# Side-chain choices for a nanobody against YgaV

The target is YgaV, a putative HTH-type transcriptional regulator from Pseudomonadota: MTPEDQDELDVRIASMAKALGHPARLKILRLLARTPGCIGGDIVEAVGLAQSTVSEHLRILKAAGVIEGQIVPPRVCYSLAAGALTPLAVLTRDLEIAGRESGGCVTPISDQG

The starting binder is a 126-residue nanobody: EVQLVESGGGLVQPGGSLRLSCAASGRIVSINTMAWYRQAPGKGRELVAGISLSGSTNYADSVKGRFTISRDNAKNTLYLQMNSLRPEDTAVYYCAAEVVVLGDPGLYYLDDEFYWGQGTLVTVSS

The site spans helical target residues, including Val11, Ser15, Lys18, Arg59 and Lys62, and a strand from Glu68 to Ile71. The nanobody's CDR3 loop mainly covers the helices, while CDR2 follows the strand. Numbering is sequential along each chain.

All structures and outcomes here are computed rather than measured. Each trial changes the baseline, meaning the best binder so far.

## Trial 1: p.Leu53His/p.Asp112Glu

Binder Leu53 (CDR2) and Asp112 (CDR3) only graze target Glu68 and Arg59, respectively. Is binding lost with p.Leu53His/p.Asp112Glu?

Yes, predicted binding declines. The variant has no reliable placement on the target, and neither change can be blamed alone.

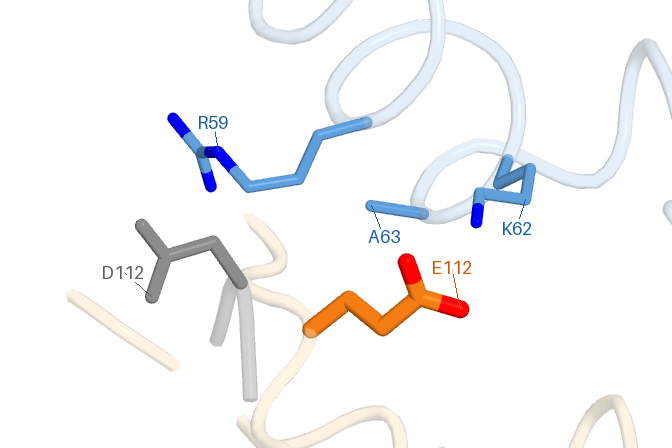
p.Asp112Glu overlaid on the baseline pose, with the old side chain gray, the new one orange, and target Arg59, Lys62 and Ala63 blue. Throughout, dashed lines are the polar contacts of just the one model drawn; the discussion ignores those that don't recur across predictions.

## Trial 2: p.Ser52Tyr/p.Tyr108Leu

Binder Ser52 (CDR2) brushes target Glu68 and Gly69. Tyr108 (CDR3) rests against target Val11, Arg12 and Ser15, its backbone hydrogen-bonding to Ser15. Is the p.Ser52Tyr/p.Tyr108Leu variant stronger or weaker than the baseline?

Weaker, by prediction, and its pose is uncertain. Crowding at 52 or losing the broad ring at 108 could be responsible.

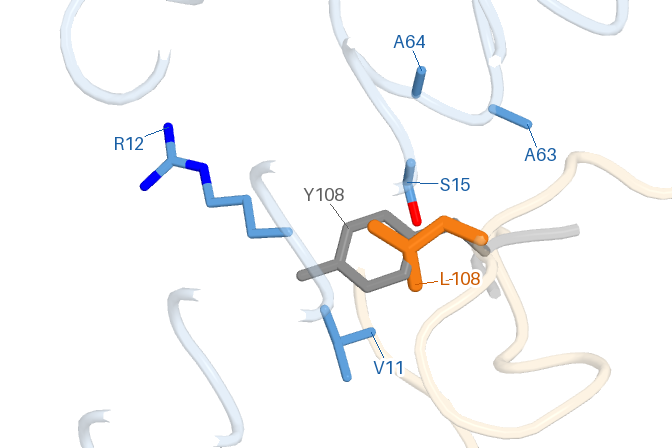
p.Tyr108Leu overlaid on the baseline pose, near target Val11, Arg12 and Ser15.

## Trial 3: p.Asp112Asn

Binder Asp112 lies just within reach of target Arg59. Does p.Asp112Asn make a better or a worse binder?

A worse one, as modelled. No dependable pose emerges. Asparagine keeps the size but drops the charge, possibly weakening an attraction to the arginine.

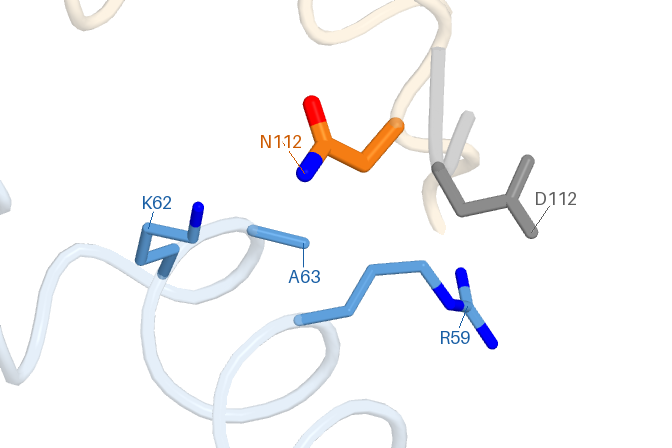
p.Asp112Asn overlaid on the baseline pose, near target Arg59.

## Trial 4: p.Asn32Lys

In CDR1, Asn32 hydrogen-bonds to the backbone of target Lys62. Is binding lost with p.Asn32Lys?

Yes, computed binding falls. The pose is unresolved, but a long, positive side chain may sit poorly beside the target's lysine.

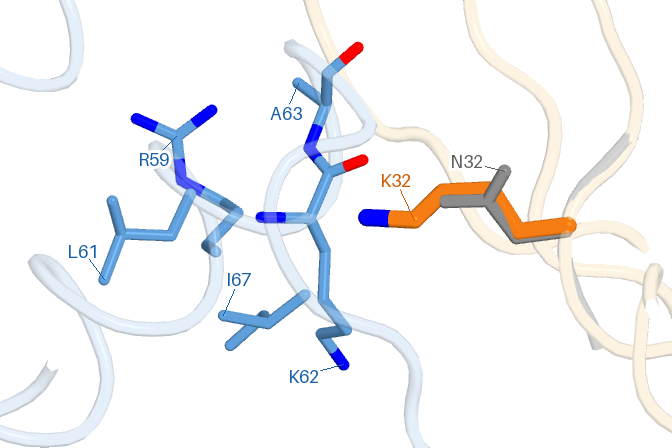
p.Asn32Lys overlaid on the baseline pose, near target Arg59, Lys62 and Ala63.

## Trial 5: p.Ala35Asn

Ala35, in CDR1, lightly touches target Ile71. Does the p.Ala35Asn variant bind more strongly or more weakly?

More weakly, the prediction says, with no settled pose. A larger, polar group may be hard to accommodate beside the nonpolar isoleucine.

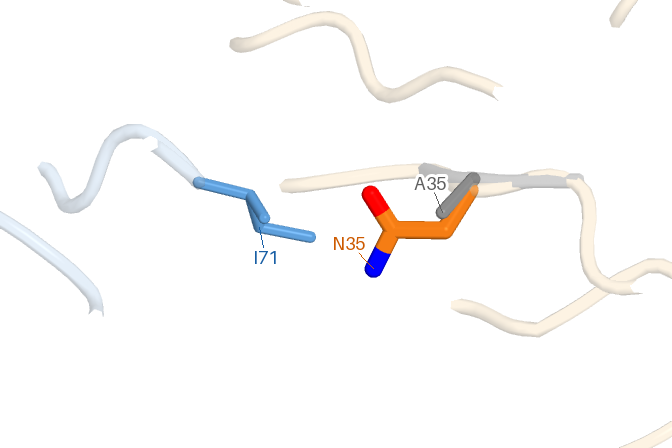
p.Ala35Asn overlaid on the baseline pose, near target Ile71.

## Trial 6: p.Leu110Phe

CDR3's Leu110 nestles among target Arg59, Lys62 and Ala63, with its backbone hydrogen-bonded to Arg59. Would you expect a better or a worse binder from p.Leu110Phe?

A worse binder is predicted. Its placement is unreliable, though a rigid ring plausibly overfills a space that suits leucine.

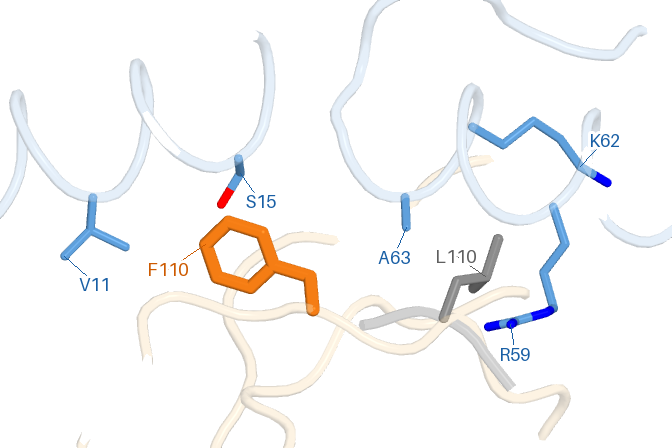
p.Leu110Phe overlaid on the baseline pose, near target Arg59, Lys62 and Ala63.

## Trial 7: p.Ser52Pro/p.Asn58Asp

In CDR2, Ser52 skims target Glu68 and Gly69, while Asn58 lies against target Ile71 and hydrogen-bonds to its backbone. Is binding lost with p.Ser52Pro/p.Asn58Asp?

Yes, modelled binding drops, and the pose is in doubt. Proline may distort the loop, and aspartate lacks asparagine's hydrogen-bond donor. Either could matter.

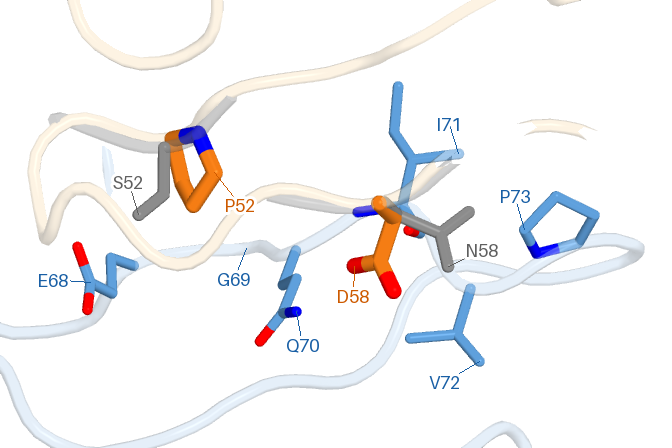
p.Ser52Pro/p.Asn58Asp overlaid on the baseline pose, along target Glu68 to Pro73.

## Trial 8: p.Leu107Tyr

Leu107, in CDR3, sits against target Ala14 and Lys18. Is the p.Leu107Tyr variant stronger or weaker than the baseline?

Weaker, as computed. Its contacts cannot be assigned reliably, but tyrosine may be too bulky for this helix surface.

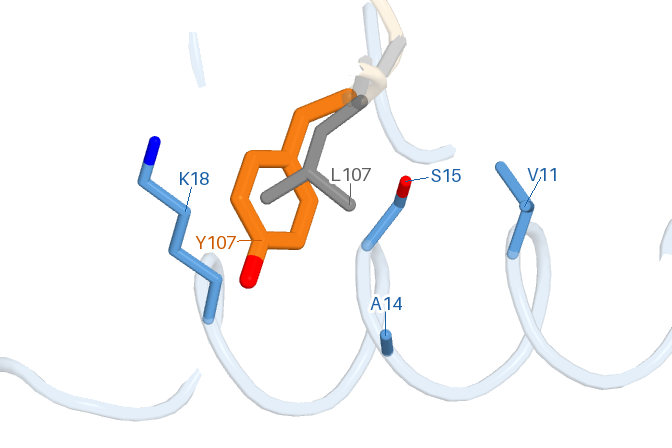
p.Leu107Tyr near target Ala14 and Lys18.

## Trial 9: p.Asn32Ala

Binder Asn32 makes its hydrogen bond to the target backbone at Lys62. Does p.Asn32Ala leave the binder better or worse?

Worse in the prediction, with no trustworthy pose. Alanine's side chain cannot hydrogen-bond. Taken with the lysine result, this suggests a preference for a compact polar residue.

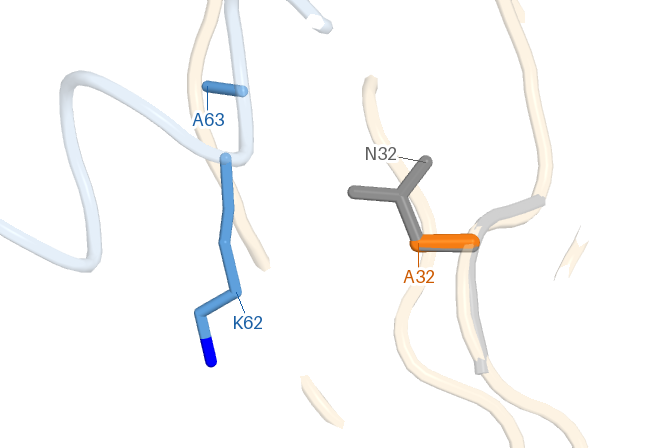
p.Asn32Ala overlaid on the baseline pose, near target Lys62 and Ala63.

## Trial 10: p.Ser56Ile

The baseline is still the starting design, whose CDR2 Ser56 scarcely reaches target Gln70. Is binding lost with p.Ser56Ile?

No, a gain is predicted, and the change joins the baseline. Ile56 packs against Gln70, probably because the larger side chain spans a gap that serine leaves open.

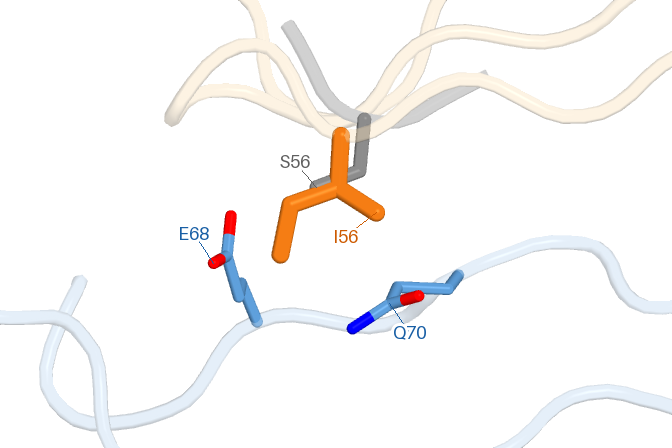
p.Ser56Ile near target Glu68 and Gln70.

## Trial 11: p.Leu53Arg/p.Pro105Asp

Binder Leu53 grazes target Glu68, and Pro105 (CDR3) grazes target Lys18. Is the p.Leu53Arg/p.Pro105Asp variant a stronger or weaker binder?

Far stronger, by prediction, and both changes are kept. Asp105 forms a salt bridge with Lys18, while Arg53 hardly meets Glu68. The new charge pair is the likelier explanation, but neither change is tested alone.

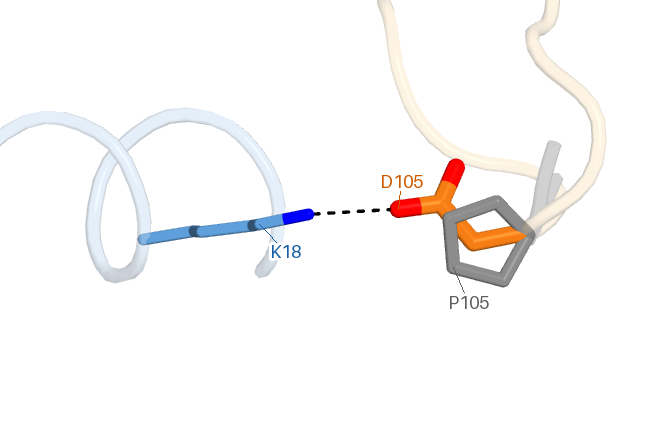
p.Pro105Asp near target Lys18.

## Trial 12: p.Asp112Tyr

In the new baseline, binder Asp112 rests against target Arg59. Would you judge p.Asp112Tyr to make the binder better or worse?

Neither; predicted binding stays comparable, and Asp112 is retained. Tyr112 only brushes Arg59, and binder Tyr108 leaves target Ala63. New contacts may compensate: binder Glu98 and Leu107 pack against target Lys62 and Ala14, respectively, and binder Tyr109 hydrogen-bonds to target Lys18.

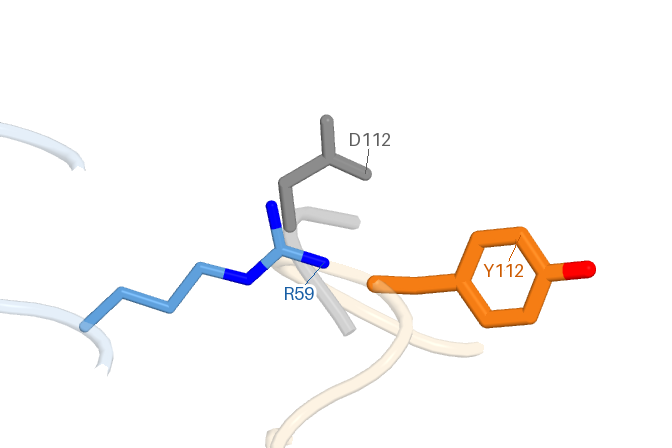
p.Asp112Tyr near target Arg59.

## Trial 13: p.Asp112Trp

Binder Asp112 still leans on target Arg59. Is binding lost with p.Asp112Trp?

Yes, predicted binding falls sharply. Trp112 makes no lasting target contact. Since tyrosine is tolerated, lost charge alone is an unlikely explanation; the larger double ring may not fit.

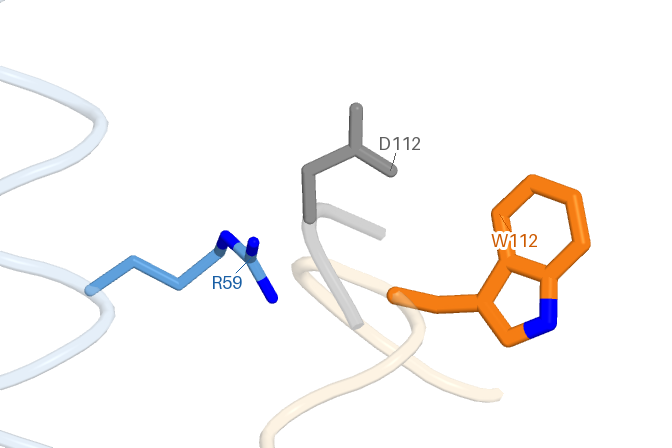
p.Asp112Trp near target Arg59.

## Trial 14: p.Asn32Arg

Binder Asn32 retains its bond to the backbone of target Lys62. Is the p.Asn32Arg variant stronger or weaker than the baseline?

Weaker, as modelled. Yet Arg32 hydrogen-bonds to the backbones of target Lys62 and Ala63 and lies against Lys62. Elsewhere, binder Glu98, Leu107 and Tyr109 gain the contacts seen in trial 12, and Tyr108 again leaves target Ala63. These contacts do not explain the decline.

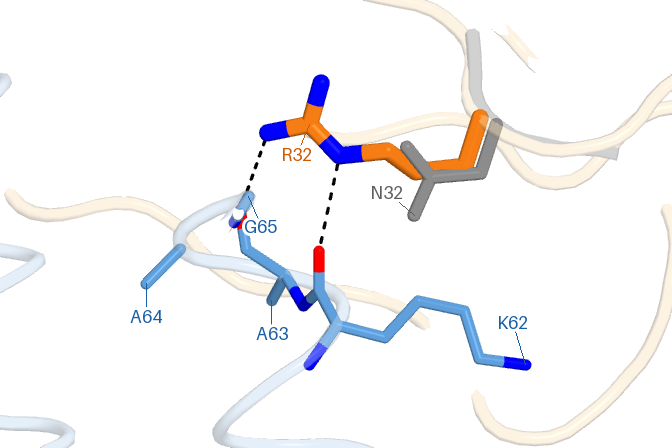
p.Asn32Arg near target Lys62 and Ala63.

## Trial 15: p.Ile56Arg

Binder Ile56 presses against target Gln70. Does p.Ile56Arg turn this into a better or a worse binder?

A better binder is predicted, and it becomes the baseline. Arg56 keeps the Gln70 packing and adds a hydrogen bond to target Ser79, although binder framework residue Leu47 loses touch with target Ile71. Arginine's long stem and polar tip probably let it do both jobs.

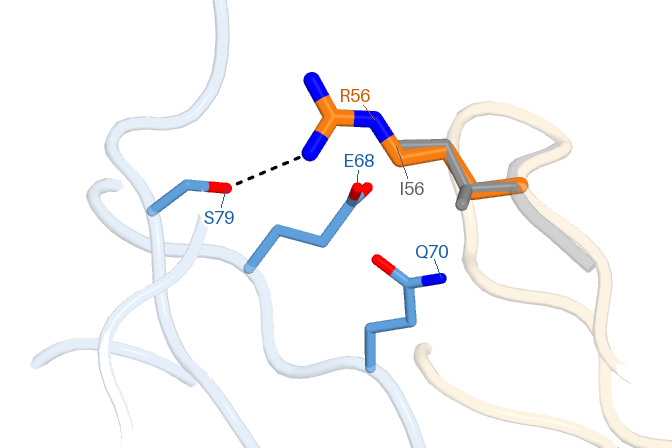
p.Ile56Arg near target Glu68, Gln70 and Ser79.

## Trial 16: p.Ser52Asp

Binder Ser52 now sits against target Glu68 and hydrogen-bonds to it. Is binding lost with p.Ser52Asp?

Yes, computed binding declines steeply. Asp52 puts a negative charge beside Glu68, making repulsion the likely cause. Binder Ser54 also loses its backbone hydrogen bond to Glu68, and binder Tyr108 its contact with target Ala63.

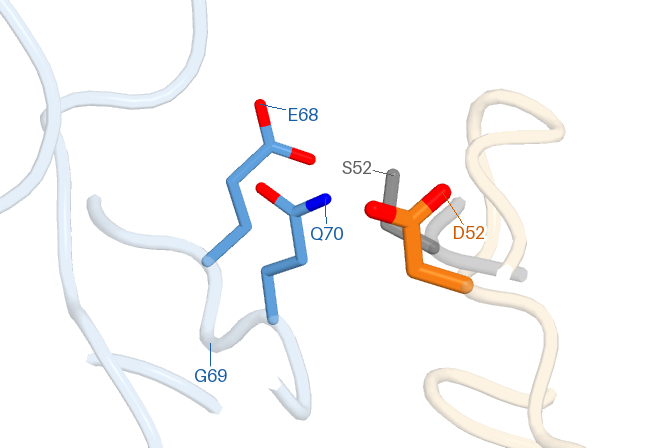
p.Ser52Asp near target Glu68, Gly69 and Gln70.

## What YgaV asks of a binder

The best design carries p.Leu53Arg/p.Ser56Arg/p.Pro105Asp and is predicted to bind far better than the start: EVQLVESGGGLVQPGGSLRLSCAASGRIVSINTMAWYRQAPGKGRELVAGISRSGRTNYADSVKGRFTISRDNAKNTLYLQMNSLRPEDTAVYYCAAEVVVLGDDGLYYLDDEFYWGQGTLVTVSS

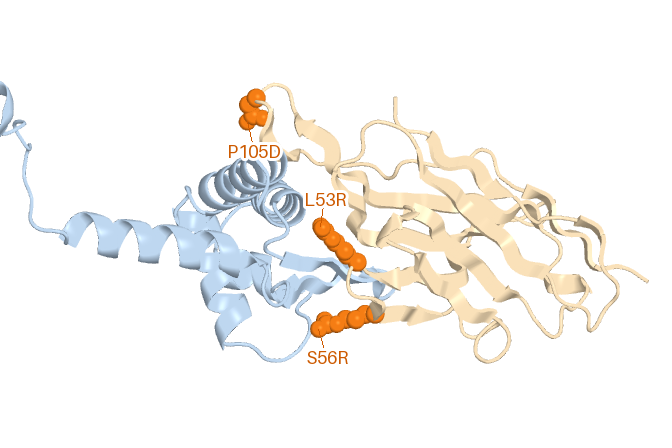
The final complex, with the target pale blue, the binder pale orange and side chains that differ from the start as orange spheres.

Along the target's helices, the predictions favor an acidic binder residue at 105 facing Lys18, though it is tested only alongside Arg53. Binder Leu107, Tyr108 and Leu110 supply packing, Glu98 pairs with target Lys62, and compact Asn32 bonds to that lysine's backbone.

Along the strand, they favor small hydroxyl side chains at binder 52 and 54 for target Glu68, and a long hydrogen-bond donor at 56 reaching target Gln70 and Ser79. Binder Thr33 holds target Gly69 and Ile71.

In the binder, the predictions argue against negative charge at 52, aromatic rings at 107 or 110, asparagine at 35, and alanine or a basic residue at 32. At 112, aspartate and tyrosine fare comparably, while asparagine and especially tryptophan are best avoided.